Interviewer: What surface does the binder cover?

Designer: A largely hydrophobic patch of helices and neighbouring loops on the BTB domain of NPR1 from Malus hupehensis. The binder is an antibody Fv. Every structure and binding verdict here comes from computation, not measurement.

Interviewer: The target sequence is: SDADIVVEGIPVGVHRCILASRSGFFRELFKREKGSSGKEDRPKYCMSDFLPYGDVGYEAFLVFLSYVYTGKLKPSP

The starting Fv is: VH: QVQLQQSGAEVMKPGASVKISCKGTGYTSTFIVYEWVKQRPGHGLERIGEILPFFDILNYNEKFRGKATFTADKSSKTAYMQLSSLTSEDSAVYYCARFDVLVEGEEYWGQGTSVTVSS VL: DVLMTQTPLSLPVSLGDQASISCRSSQSLVDDDGYNFLEWYLQKPGQSPKLLIYKASNRASGVPDRFSGSGSGTDFTLKISRVEAEDLGVYYCFQDYTANGTFGGGTKLEIK

The two are predicted to dock like this:
Amino acid sequence: SDADIVVEGIPVGVHRCILASRSGFFRELFKREKGSSGKEDRPKYCMSDFLPYGDVGYEAFLVFLSYVYTGKLKPSP
Amino acid sequence: QVQLQQSGAEVMKPGASVKISCKGTGYTSTFIVYEWVKQRPGHGLERIGEILPFFDILNYNEKFRGKATFTADKSSKTAYMQLSSLTSEDSAVYYCARFDVLVEGEEYWGQGTSVTVSS
Amino acid sequence: DVLMTQTPLSLPVSLGDQASISCRSSQSLVDDDGYNFLEWYLQKPGQSPKLLIYKASNRASGVPDRFSGSGSGTDFTLKISRVEAEDLGVYYCFQDYTANGTFGGGTKLEIK
Repeated sequence: SDADIVVEGIPVGVHRCILASRSGFFRELFKREKGSSGKEDRPKYCMSDFLPYGDVGYEAFLVFLSYVYTGKLKPSP
Repeated sequence: QVQLQQSGAEVMKPGASVKISCKGTGYTSTFIVYEWVKQRPGHGLERIGEILPFFDILNYNEKFRGKATFTADKSSKTAYMQLSSLTSEDSAVYYCARFDVLVEGEEYWGQGTSVTVSS
Repeated sequence: DVLMTQTPLSLPVSLGDQASISCRSSQSLVDDDGYNFLEWYLQKPGQSPKLLIYKASNRASGVPDRFSGSGSGTDFTLKISRVEAEDLGVYYCFQDYTANGTFGGGTKLEIK
């Protein structure tokens, strides 16, 4: 993984290339955020900054990420 | 509760394009998915693909890549599917369905849109 | 594409009968976590399809408990314990295991 999406204060490691290739939303998000100059710091993207309040918990986000990565819906039991 | 309204029936010439709309009522979250399904007369069902409007994610069945194009208007809660270069093989009823990634076991369907391609 | 074969193609019944519909896939639909990506749908005459069963055995919201799904891997069964008039129509299985999800050919449940 090369970045963290932070949900409820918990970092979730992601691959920006996978998200950007599959989601125009993340592609645009990652274009607007610059990396640290000259040296890679792990970029952090706080989920509350770009999703509606009250729509996303940590567990819900993991279900969604699994869907984006695999194409399969695997919600919690 | 949730109602999906699709656009009306279309009679088209070969080679034309058609755009089908699917408008949902009720609350929509960021995790809403619209799916598109084809049903030919006397045949079964074929999944065309899906769109997740908020995240701008599009997944096409390979058989329909280049044939179908999905778009959506988030403000009007409307999903669209355009079919290009129509042939008689495209004559069918087309359904949209909607679900929330976070809510298993709930899936809502539109009433269907009949497309007839006459030679 | 994953081929989904349903049997029988037509199932005539009397109201109150038990009905059993089979769906066989050309490859396994179970993943490493044990989930079977198999759904059942009912399309009543003149209506759009309606989800009945997801992940092989879970009833969708509002679906009566006379509907039950079973099976794993490649062989799946939908059972209706007591057929009612509102259950008549065409039943489809659907695999959502691969990116190109596919439906079975359908089984028509009809009055004898």

Numbering runs sequentially along each chain, and residues without a VH or VL label are the target's. How does a candidate with VH D56->E, VH I57->V, VH V101->L and VL G101->P fare?

Designer: It scores above the start and becomes the parent sequence. The pose shifts: VH V57 adds R22, F64 and Y67 to its S23 contact, while VH L101 trades L73 for F64 and Y67. VH E56 keeps the backbone hydrogen bond to G24, and VL P101 makes no lasting contact. Better hydrophobic coverage may explain the gain.

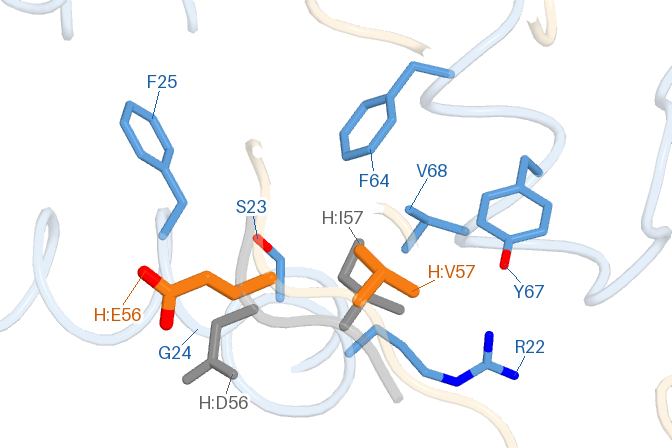
VH I57->V and VH D56->E near R22, S23, G24, F64 and Y67, with old side chains gray, new ones orange and target residues blue. In every panel, a dashed line is a polar contact in that particular model; the discussion ignores those that don't recur across predictions.

Interviewer: What about VH F55->E with VL Y97->Q?

Designer: That scores far below the parent sequence. VH F55 lies against F25, F26 and F64; glutamate keeps only F25 of these, and a charge probably suits this oily pocket poorly. VL Q97 also loosens the K72 contact.

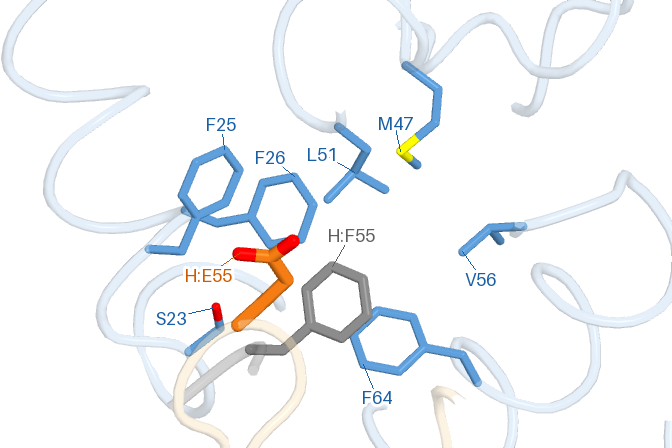
VH F55->E beside F25, F26 and F64.

Interviewer: And VH V57->F with VL D96->M?

Designer: Predicted binding diminishes sharply. VH F57 reaches V68 but gives up S23 and F64, suggesting the ring is too bulky there. VL M96 adds a backbone hydrogen bond to L73, evidently without compensating.

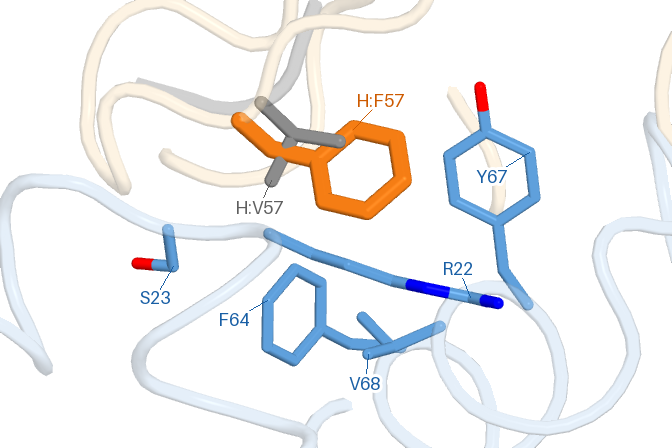
VH V57->F among R22, S23, F64, Y67 and V68.

Interviewer: Next, VH L102->V and VL F37->W?

Designer: They are predicted to be harmless, but no gain, so the parent sequence stays. VH V102 still meets A60 and V63. VL W37 keeps P75 and exchanges K72 for K74 and S76.

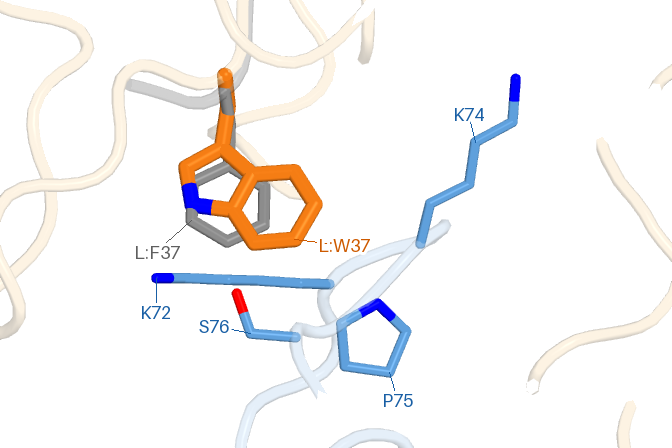
VL F37->W beside K72, K74, P75 and S76.

Interviewer: Suppose we combine VH E50->D, VH V57->I, VH F99->P and VL A99->P?

Designer: The set is predicted to be very harmful. VH I57 retains only S23, and VH D50 keeps its hydrogen bond to Y67 but loses L73. VH P99 preserves the L73 and K74 contacts, while VL P99 loses a faint one with G71. Thinner coverage around Y67 may be the cost.

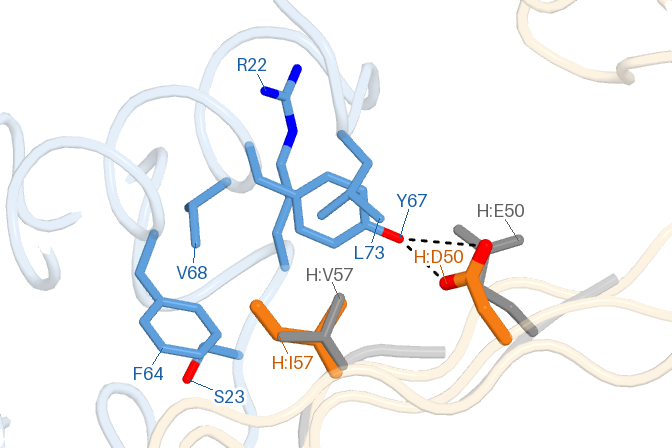
VH V57->I and VH E50->D near S23, F64, Y67 and L73.

Interviewer: How about VH E50->F, VH F54->V, VH L101->T and VL D31->Y?

Designer: This candidate scores below the parent sequence. VH F50 cannot hydrogen-bond to Y67, VH V54 only grazes L51, and the more polar VH T101 leaves F64 and Y67 for L73. VL Y31 swaps a hydrogen bond to S76 for contact with K72. Any of these could contribute.

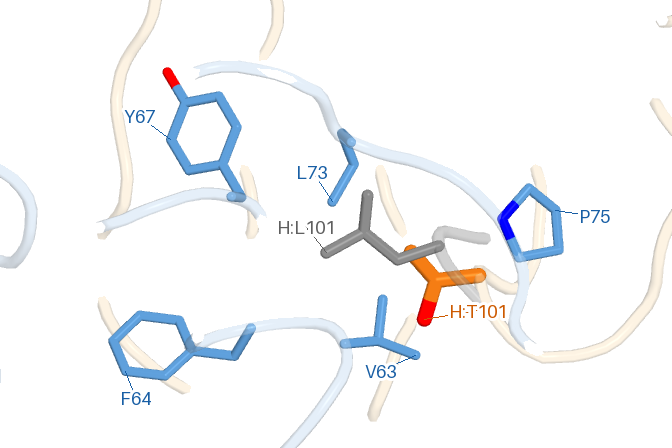
VH L101->T near F64, Y67 and L73.

Interviewer: And VH E56->D, VH L101->V, VL Y35->D and VL Y97->F?

Designer: Together they are predicted to diminish binding. VH D56 still holds G24, but the shorter VH V101 moves from F64 and Y67 to V63 and P75. VL D35 loses S76 and VL F97 loses K72. New polar contacts elsewhere with K74 apparently fall short of making up for this.

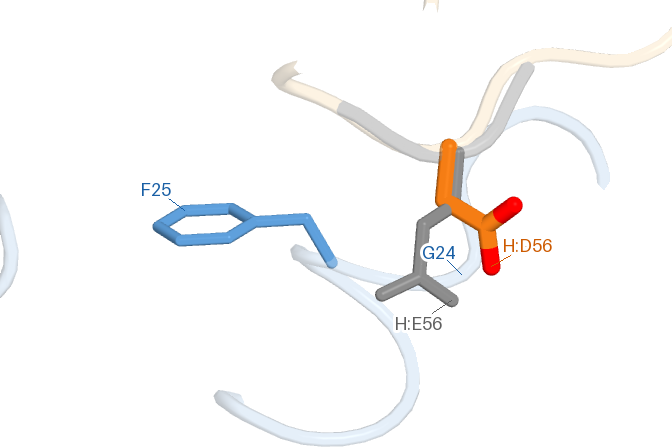
VH E56->D beside G24 and F25.

Interviewer: What happens with VH F55->I, VH L58->I, VL D31->Y and VL P101->Y?

Designer: It scores far below the parent sequence. No reliable docking arrangement emerges, so the contacts cannot explain why. Removing the VH F55 ring from its aromatic pocket is one suspect.

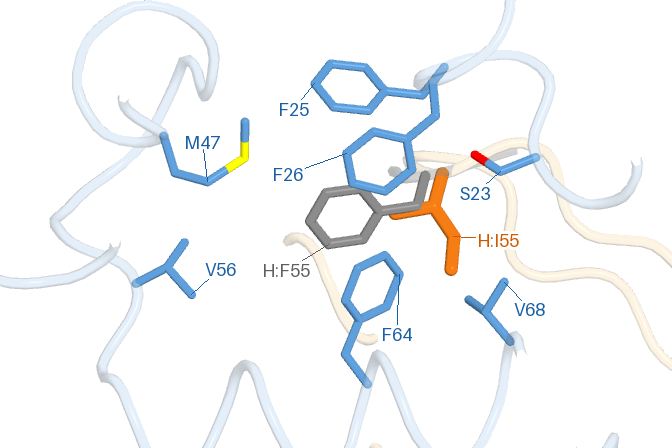
VH F55->I with F25, F26 and F64.

Interviewer: Now VH E56->M and VL F37->Y?

Designer: The pair is predicted to boost binding, and becomes the parent sequence. VH M56 keeps the G24 backbone bond and adds contact with F25. VL Y37 retains K72 and, now carrying a hydroxyl, hydrogen-bonds to both the side chain and backbone of S76. VH F55 also gains M47 and L51. Either change could be responsible.

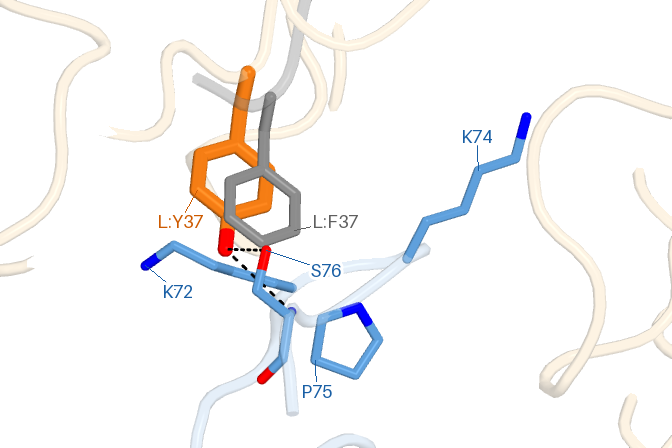
VL F37->Y beside K72, K74, P75 and S76.

Interviewer: What do VH F55->Y and VH L101->R do?

Designer: They are predicted to be severely harmful, and the model cannot place the binder with confidence. I can only infer that a hydroxyl in the pocket, or a charge where leucine meets V63 and Y67, suits this nonpolar surface badly.

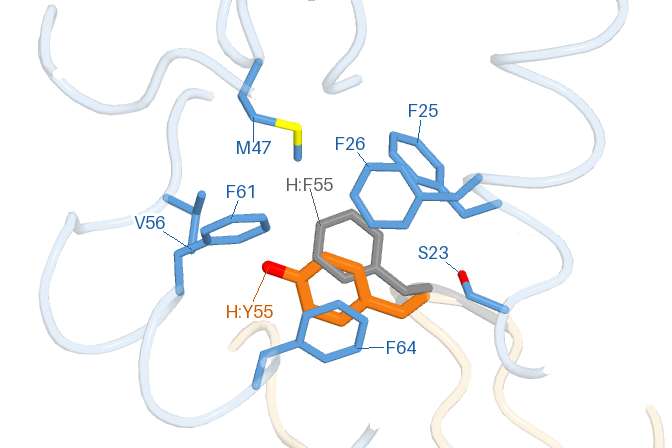
VH F55->Y with F25, F26, M47, F61 and F64.

Interviewer: And VH T30->L with VH E35->P?

Designer: That scores about level with the parent sequence, which stays. VH L30 exchanges a hydrogen bond to the D55 backbone for nonpolar contact with L51, perhaps an even trade. VH P35 gives up only a marginal touch on L73.

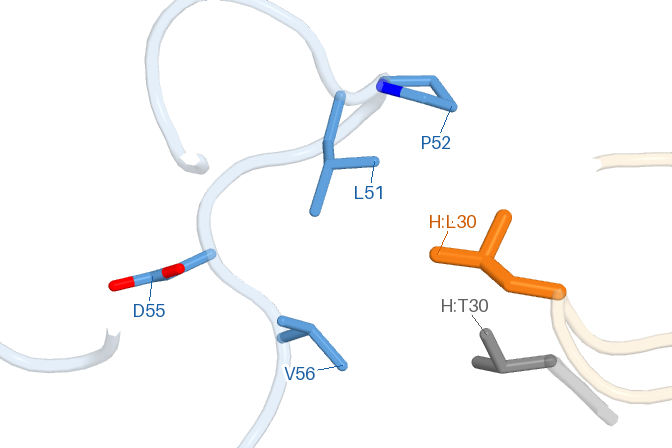
VH T30->L near L51 and D55.

Interviewer: How do VH M56->T and VL D96->L compare?

Designer: They are predicted to be helpful, and both enter the parent sequence. VH T56 loses F25 but keeps the G24 backbone bond. VL L96 adds K74 to its L73 contact, and VL P101 now reaches L73 too. Leucine plausibly suits that hydrophobic neighbour better than aspartate, though neither change is tested alone.

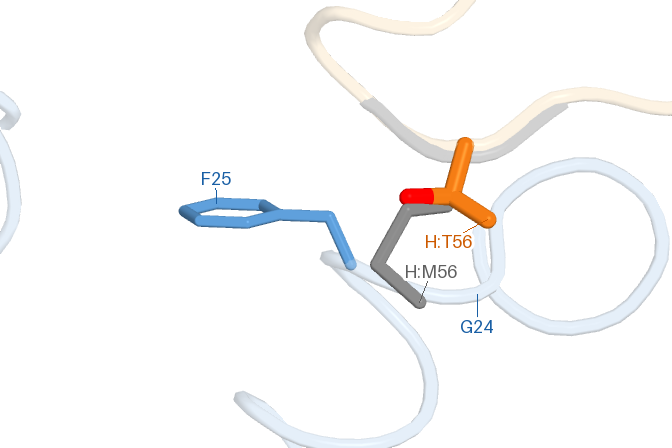
VH M56->T beside G24 and F25.

Interviewer: What of VH E50->G, VH F55->M, VL Y35->D and VL P101->G?

Designer: Predicted binding drops steeply. VH G50 loses Y67 and L73, and VL G101 scarcely reaches L73. VH M55 stays in the pocket but misses L51 and F61, perhaps filling it less well than a ring. VL D35 hydrogen-bonds to S76 where tyrosine rested against it.

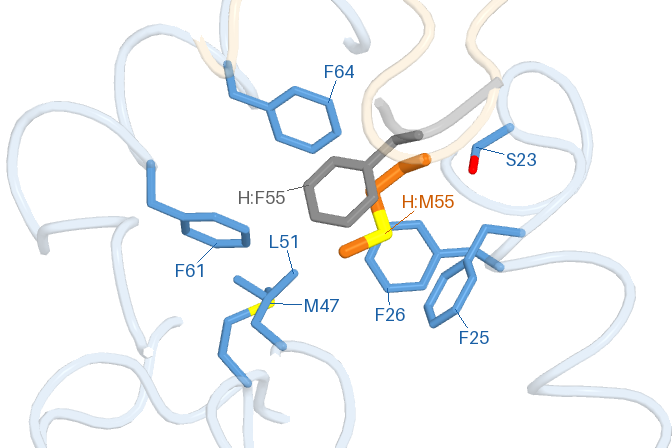
VH F55->M among F25, F26, L51, F61 and F64.

Interviewer: Consider VH F31->Y, VH L52->S, VH F54->W and VL Y37->T.

Designer: The candidate scores far below the parent sequence. VH Y31 and VH W54 both lose V56, although the tryptophan gains P52 and Y53. The small VH S52 leaves F64 and only brushes Y67, and VL T37 loses K72 and S76. Both the hydrophobic cover and the polar edge appear to suffer.

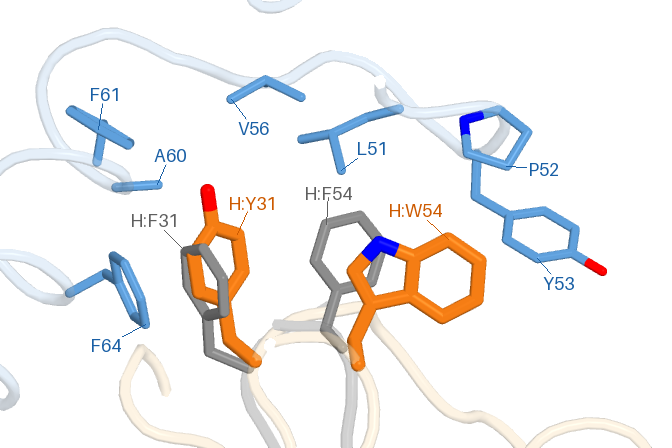
VH F31->Y and VH F54->W near L51, P52, Y53, V56 and F64.

Interviewer: And VH F55->Y, VH T56->D, VH L101->I and VL L96->D?

Designer: These are predicted to diminish binding greatly. VH Y55 keeps its backbone bonds but loses F26, M47, L51 and F61, consistent with a pocket unwelcoming to a hydroxyl. VL D96 loses K74. VH D56 still holds G24, and VH I101 keeps V63 and Y67 while adding P75.

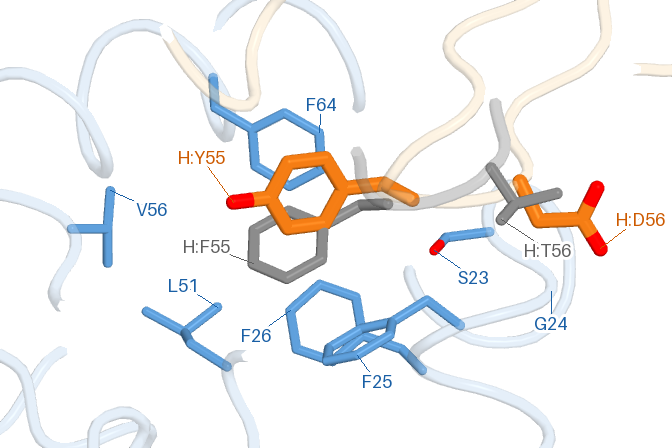
VH F55->Y and VH T56->D near G24, F25, F26, L51 and F64.

Interviewer: Which design comes out best?

Designer: The one carrying VH D56->T, VH I57->V, VH V101->L, VL F37->Y, VL D96->L and VL G101->P. It scores far above the start, with a confidently predicted interface.

Its sequence is: VH: QVQLQQSGAEVMKPGASVKISCKGTGYTSTFIVYEWVKQRPGHGLERIGEILPFFTVLNYNEKFRGKATFTADKSSKTAYMQLSSLTSEDSAVYYCARFDLLVEGEEYWGQGTSVTVSS VL: DVLMTQTPLSLPVSLGDQASISCRSSQSLVDDDGYNYLEWYLQKPGQSPKLLIYKASNRASGVPDRFSGSGSGTDFTLKISRVEAEDLGVYYCFQLYTANPTFGGGTKLEIK

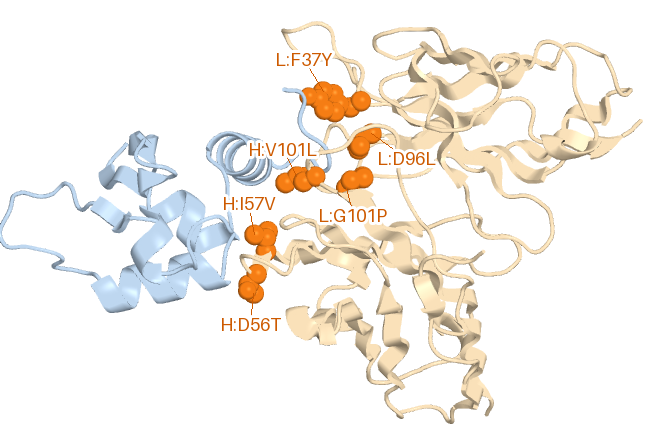
The whole final complex, with the target pale blue, the binder pale orange and side chains that differ from the start as orange spheres.

Interviewer: So what does this target want?

Designer: The predictions favor phenylalanine at VH 55, in the pocket formed by F25, F26, M47, L51, F61 and F64. Every candidate replacing it scores far lower, although always with other changes. They also favor a compact valine at VH 57 and leucine at VH 101, flanking Y67, with hydrophobic VH F31, VH L52 and VH F54 nearby. VH 56 bonds through its backbone and accepts varied side chains.

Around the target's tail, they favor leucine at VL 96 against L73, tyrosine at VL 37 for S76, and acidic VH E107 and VL E39 facing K74. VH E50 links Y67 and L73. Avoid polar groups in the aromatic pocket, extra bulk at VH 57, and small residues at VH 50, VH 52 or VL 37.